The target is a DUF4377 domain-containing protein from Bacteroides.

Target sequence: MKKCLFLTTYLVVLFLTACEDNKPTFTRAAIISEDFVSPRMKYPAEVEFEGDRRGSETSPNEYDVYQKFTAKNAFGVKSSYVYKIHMVYKSGDWTDVNSWTYDSLIIEEISTGEQHKYNSPTD

Starting minibinder sequence: QSFLEALRRFVAEGTKDKEKNLRKEERRARELAEELGDEEPFSEEEKREIKEFMEELGFSRERIERVRSAREAILAMKEYLREKRAQ

Folding the sequences together gives this model.
Amino acid sequence: MKKCLFLTTYLVVLFLTACEDNKPTFTRAAIISEDFVSPRMKYPAEVEFEGDRRGSETSPNEYDVYQKFTAKNAFGVKSSYVYKIHMVYKSGDWTDVNSWTYDSLIIEEISTGEQHKYNSPTD
Amino acid sequence: QSFLEALRRFVAEGTKDKEKNLRKEERRARELAEELGDEEPFSEEEKREIKEFMEELGFSRERIERVRSAREAILAMKEYLREKRAQ
Repeated sequence: MKKCLFLTTYLVVLFLTACEDNKPTFTRAAIISEDFVSPRMKYPAEVEFEGDRRGSETSPNEYDVYQKFTAKNAFGVKSSYVYKIHMVYKSGDWTDVNSWTYDSLIIEEISTGEQHKYNSPTD
Repeated sequence: QSFLEALRRFVAEGTKDKEKNLRKEERRARELAEELGDEEPFSEEEKREIKEFMEELGFSRERIERVRSAREAILAMKEYLREKRAQ
């Protein structure tokens, strides 16, 4: 029957979708990197990323990402920043920030050159 | 999964007040937006589909007409969700 064949095909598609590809890519790393940066700012909800993320896959499952963003500085004034992060995909759902880690995050306030450095998400 | 489907899921999760799922669906929608070209103008068919969805949500014609790309669509949905949470 046409409906039985359709249902079987539909179930196969649903099963394949449930095994969704979690392979890390630069785009996926770049999306996640913003979630490592925002919490480091005094006002995380006011962080505005410029969207021109640069970098590359430096080794399998490892990515360098850098991007400019604006955020409020220690004086509560909007300032321009750039971050550079070396990220590592561990395992699991790529959309989960806990599937990733990093061993280097540098955030620099452009106007002053002041840098803050972190060696892990729990640092 | 199409960008519209991802956008619909993002908004749906945002209205359920489940922050973890909201972030996951936003990330999926952003990936699909990148694949389309974040700032690429929508095709006429995409414009029609996005317009219909935004009308379902109650957007004004003026707000709908300002949305011409996947990046702008995601930003509009984030604004919508902030407005809903403020109520």

All structures and binding effects described here are computed rather than measured.

Introduced into the binder, R28L improves the predicted affinity. The starting design cannot be placed reliably on the target, so the arginine has no contacts to compare. The leucine, on helix 2, rests against target W94 and T95, and its nonpolar side chain plausibly suits the tryptophan ring. This variant becomes the working design.

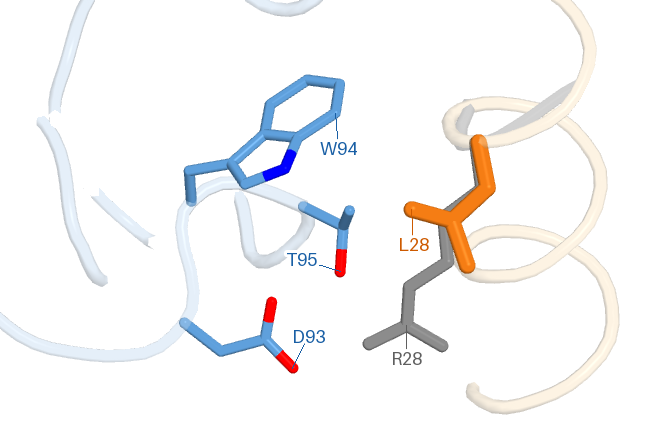
R28L is shown near target D93, W94 and T95, with the old side chain in gray, the new one in orange and target residues in blue. Here and below, any dashes link polar atoms that lie close in one sampled model; some don't hold up in repeat predictions, and the text doesn't count them.

Once K24L and E31P are made, the predicted interaction with the target is undermined. Both positions lie on helix 2. Binder K24 forms salt bridges with target E20 and D93, while binder E31 pairs with target R28 and lies against W94. The variant loses both charges and has no dependable binding mode. Proline may also distort the helix, but the effects cannot be separated. Neither substitution is kept.

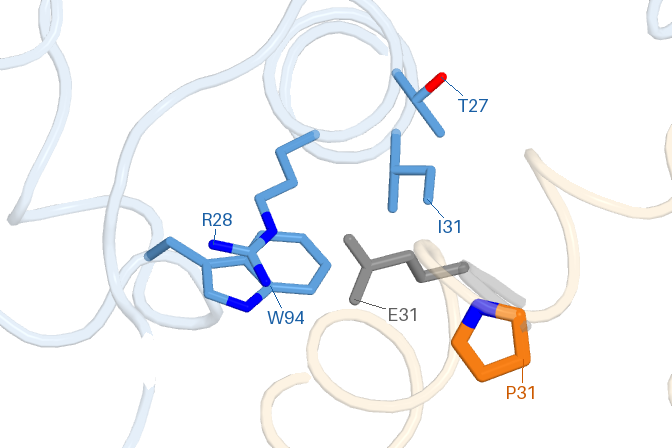
E31P is overlaid on the earlier design's pose, beside target T27, R28, I31 and W94.

With K24M in place, predicted binding falls sharply. Methionine is about as long as lysine and could in principle keep its contact with target T95, but it cannot form salt bridges with E20 and D93. The binder no longer docks convincingly, which suggests that this acidic patch needs a positive partner. K24 stays.

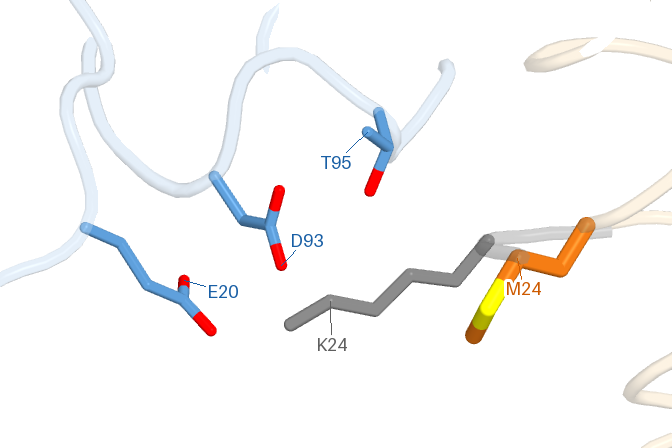
K24M is overlaid on the earlier design's pose, beside target E20, D93 and T95.

Introduced together, D17G, N21E and E34I give a greatly improved predicted affinity. Binder positions 17, in a loop, and 21, on helix 2, make no lasting target contact before or after. Further along helix 2, binder E34 touches target T27 and pairs with R53. Isoleucine lies against both and adds a nonpolar contact with target I31, while binder D38 takes over the salt bridge to R53. This exchange is a plausible source of the gain, though E34I is not tested alone. All three substitutions enter the working design.

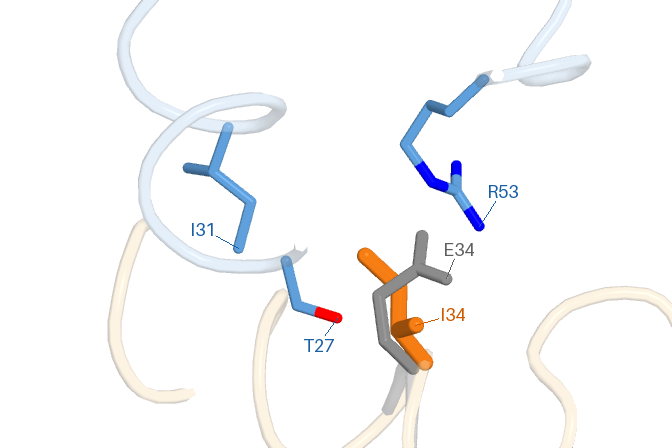
E34I is shown with target T27, I31 and R53.

Once L36M and L75K are made, the modelled interaction is strengthened. Neither binder position 36, on helix 2, nor 75, on helix 5, touches the target consistently with its old or new side chain, so the contacts do not explain the gain. Both substitutions are carried forward.

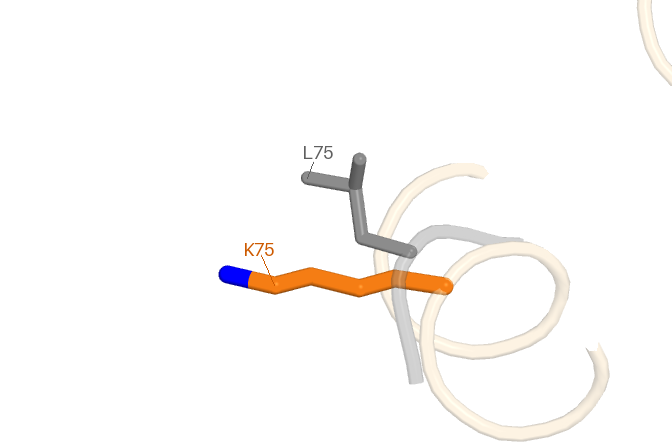
L75K is shown with no target residue close enough to draw.

With R30K in place, predicted binding stays level. Binder R30, on helix 2, lies against target I31 and forms a salt bridge with target E34, close to the like charge of target R53. Lysine keeps the favorable contacts without that close approach, while binder K24 loses its bridge to target E20. Either basic residue appears to serve, and the working design is unchanged.

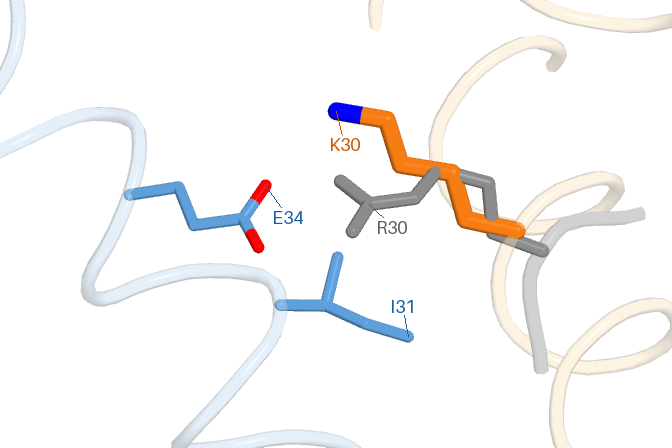
R30K is shown with target I31 and E34.

Introduced as a set, T15E, R30K and R61E leave the predicted affinity essentially conserved. The lysine again meets target I31 and E34, and the bridge from binder K24 to target E20 again lapses. Binder positions 15, on helix 1, and 61, on helix 4, have no stable target contact in either form, which may be why they accept glutamate. The variant is not adopted.

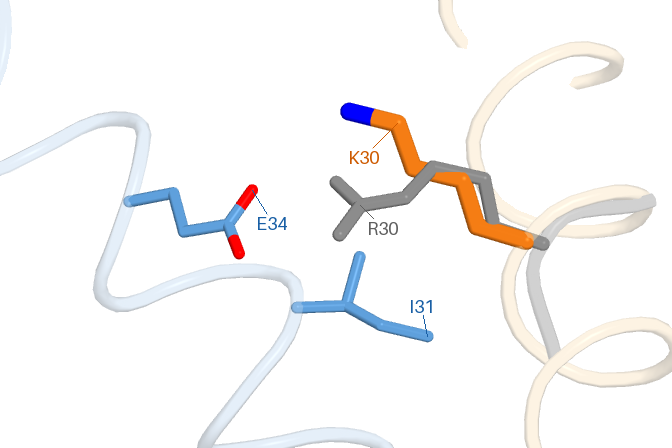
R30K, from the variant that also carries T15E and R61E, is shown with target I31 and E34.

Once E21N, R30K and K75L are made, the computed interaction is preserved much as in the working design. Binder K30 keeps the contacts with target I31 and E34, while positions 21 and 75 return to their starting residues and still do not engage the target. Since R30K alone is neutral, the result suggests that N21E and L75K contribute little to the earlier gains. The working design nevertheless retains both, along with R30.

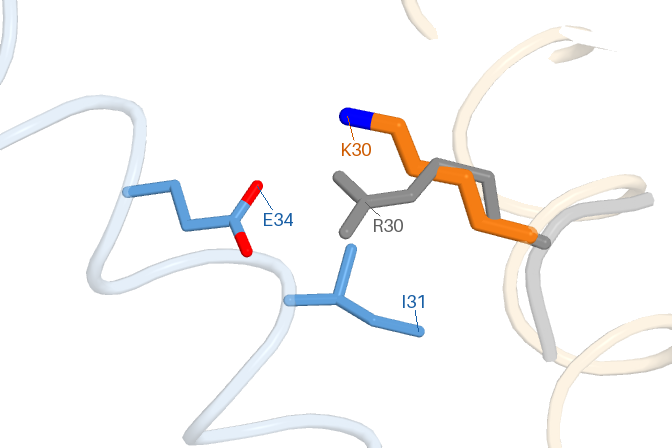
R30K, from the variant that also carries E21N and K75L, is shown with target I31 and E34.

With R71K in place, binding is expected to stay about level. From helix 5, binder R71 donates hydrogen bonds to the backbone of target F49 and E50, in a loop. Lysine keeps only the bond to E50, which is apparently enough to hold this part of the interface. R71 remains in the working design.

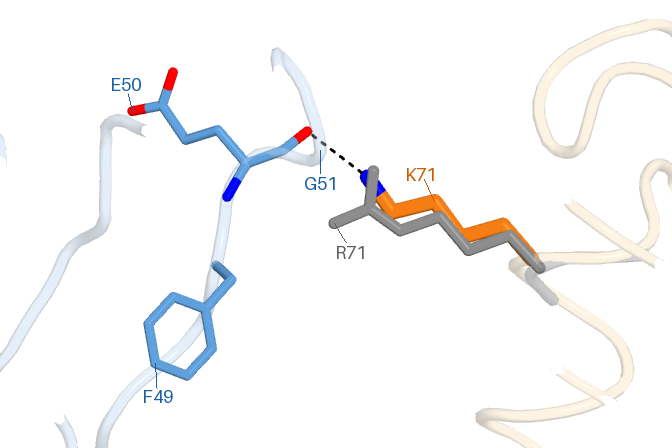
R71K is shown with target F49, E50 and G51.

Introduced into the binder, K24R gives a predicted affinity that is conserved. Arginine keeps the lysine's salt bridge with target D93 and its contact with T95, but gives up the bridge to E20. Set beside K24M, this implies that the positive charge matters and that target D93 is its more important partner. The substitution is not carried forward.

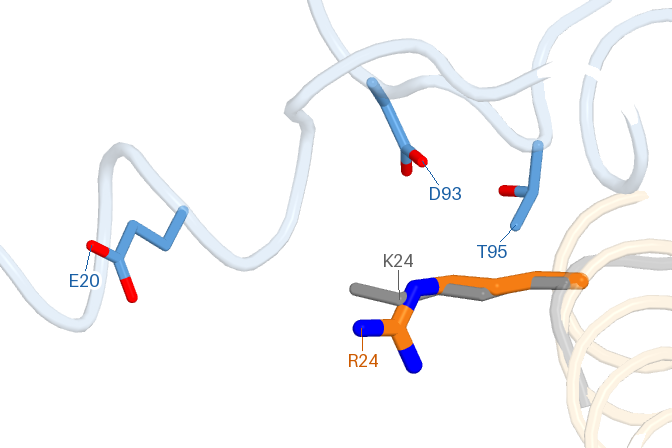
K24R is shown with target E20, D93 and T95.

Once I34Y is made, the predicted interaction is weakened. Tyrosine touches target T27, I31 and R53, as isoleucine does, and even adds a hydrogen bond to R53. The contacts alone therefore do not account for the loss, although the large ring may fit this surface less well than a compact aliphatic group. The working design keeps I34.

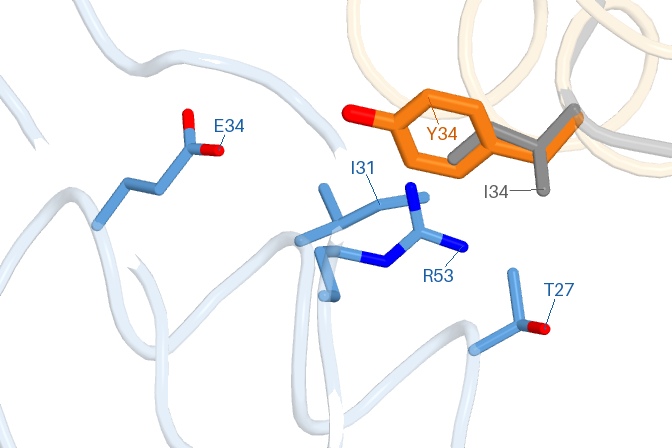
I34Y is shown with target T27, I31, E34 and R53.

With E31D in place, modelled binding falls steeply. Binder E31 lies along target R28 and W94 and forms a salt bridge with the arginine, whereas the aspartate variant finds no reliable position on the target. Aspartate has the same charge but is one methylene shorter, so reach and packing surface probably matter here. The variant is discarded.

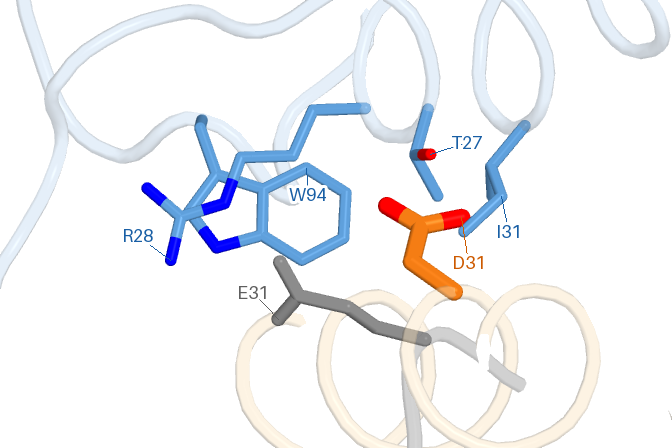
E31D is overlaid on the earlier design's pose, beside target T27, R28, I31 and W94.

Introduced at the same position, E31K severely compromises the predicted affinity. Lysine has ample length, but it puts a positive charge where glutamate pairs with target R28. Attraction presumably turns to repulsion, and no well-defined complex emerges. Binder E31 is retained.

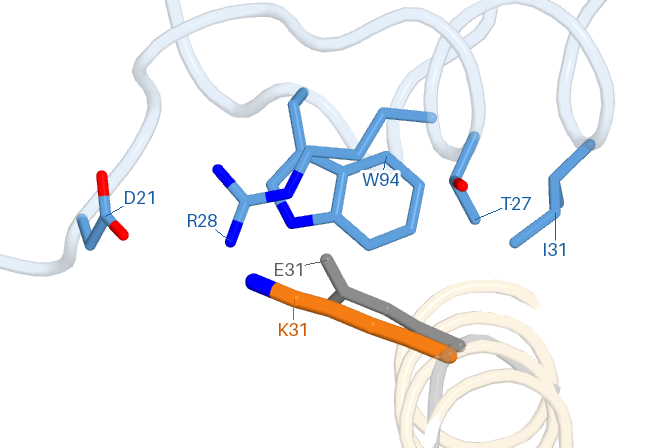
E31K is overlaid on the earlier design's pose, beside target D21, T27, R28, I31 and W94.

Once R71I is made, the computed interaction is badly undermined. The isoleucine side chain cannot replace the arginine's hydrogen bonds to the backbone of target F49 and E50. It makes no persistent target contact, and the binder shifts. Given that lysine is tolerated, a long, positively charged donor seems necessary to tether helix 5 to this loop. R71 stays.

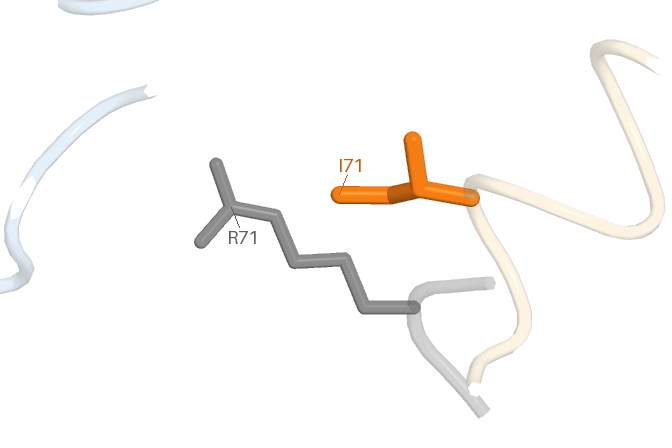
R71I is shown with the old binder overlaid on the new pose and no target residue close enough to draw.

With T15E and K20E in place, predicted binding holds level. Binder positions 15, on helix 1, and 20, on helix 2, lack a regular partner on the target before and after, which is consistent with even a charge reversal having little effect. Neither substitution is kept.

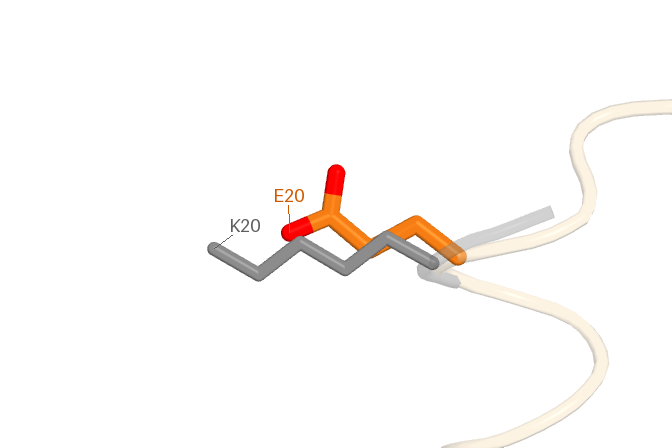
K20E is shown with no target residue near enough to include.

Introduced into the working design, R30I gives a much poorer predicted affinity. Isoleucine might seem a good match for target I31, which the arginine touches, but it cannot pair with target E34, and the variant has no trustworthy docked arrangement. A short, branched side chain is probably a poor replacement for a flexible one with a polar tip. The substitution is dropped.

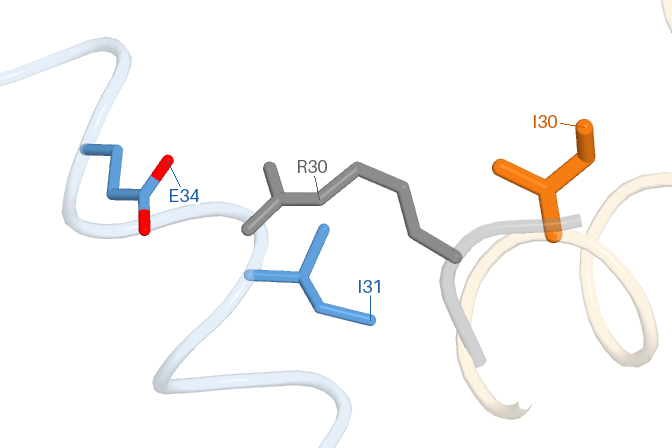
R30I is overlaid on the earlier design's pose, beside target I31 and E34.

Once R30Y is made, the modelled interaction is greatly weakened. The binder sits differently, with the tyrosine against target I31, W94 and T95 and without the arginine's salt bridge to target E34. The rigid ring may be hard to accommodate in the original arrangement, and its new contacts evidently do not compensate. The working design keeps R30.

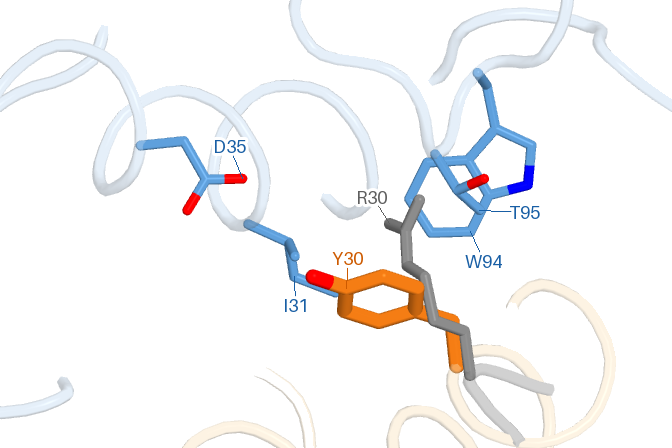
R30Y is shown with the old binder overlaid on the new pose, beside target I31, D35, W94 and T95.

With E31V in place, predicted binding falls far below that of the working design. Valine touches target I31 and W94 but loses the glutamate's contact and salt bridge with target R28. Binder K24 also loses its bridge to target E20, a loss tolerated in other variants. Together with E31D and E31K, this suggests that position 31 needs both a negative charge and the length to deliver it. Valine is not adopted.

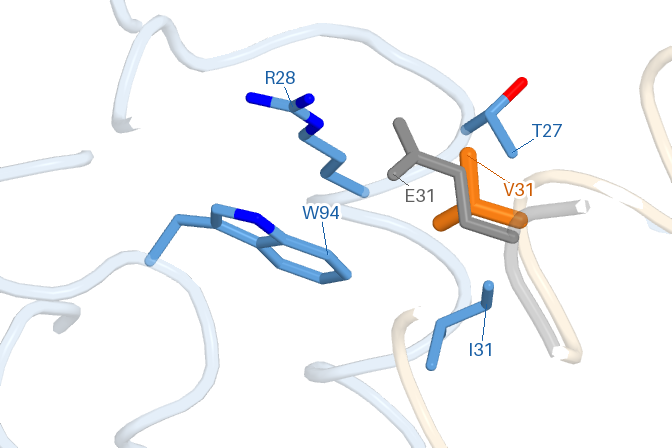
E31V is shown with target T27, R28, I31 and W94.

Introduced together, L28R, R30Q and E39S leave the predicted affinity about the same. Where binder L28 rests against target W94 and T95, arginine only grazes E20 and T95. Binder Q30 keeps the contact with target I31 without the salt bridge to E34, and S39, in a binder loop, loses the glutamate's faint contact with target E50. Thus leucine 28, helpful in the starting design, appears dispensable in this setting, as does the charge at position 30, although compensation among the substitutions cannot be excluded. The working design is unchanged.

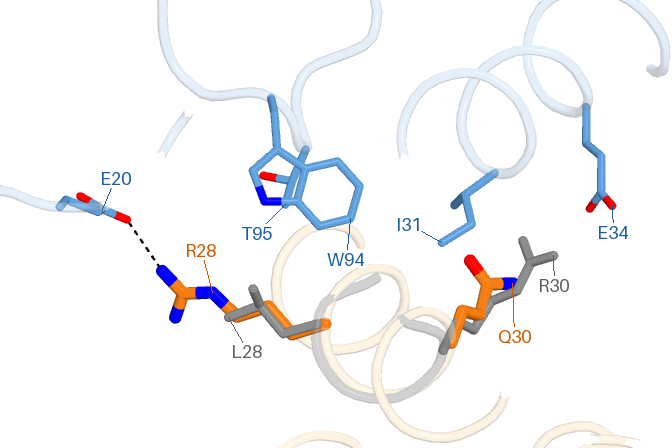
L28R and R30Q are shown with target E20, I31, E34, W94 and T95.

The best design overall carries D17G, N21E, R28L, E34I, L36M and L75K. It has a confidently modelled interface and is predicted to bind far better than the starting design.

Final sequence: QSFLEALRRFVAEGTKGKEKELRKEERLARELAIEMGDEEPFSEEEKREIKEFMEELGFSRERIERVRSAREAIKAMKEYLREKRAQ

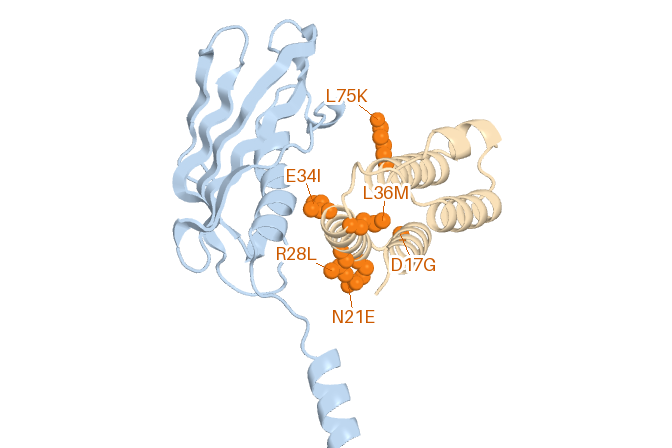
The final complex is shown with the target in pale blue, the binder in pale orange and the side chains that differ from the start as orange spheres.

The predictions favor a binder whose helix 2 covers the nonpolar surface of target I31 and W94 and matches the charges around it. Binder position 24 needs a positive side chain, lysine or arginine, to meet target D93. Position 31 accepts only glutamate among the residues tried, paired with target R28. Position 30 favors a flexible side chain with a polar end lying across target I31: arginine, lysine or, in the one combination tried, glutamine. Binder R27 contacts target I31, I32, W94 and T95, pairs with D35 and hydrogen-bonds to the T95 backbone. It is never varied, so its importance is inferred from the structure alone.

Isoleucine is favored at binder position 34, against target T27, I31 and R53, with binder D38 supplying the salt bridge to R53. Leucine at binder position 28 suits target W94 and T95 but is not required in every background. On helix 5, position 71 calls for arginine or lysine to reach the target backbone at E50.

The predictions argue against removing the charge at binder position 24, shortening, neutralizing or reversing the glutamate at 31, placing isoleucine or tyrosine at 30, enlarging 34 to tyrosine, and replacing the hydrogen-bond donor at 71 with a nonpolar side chain.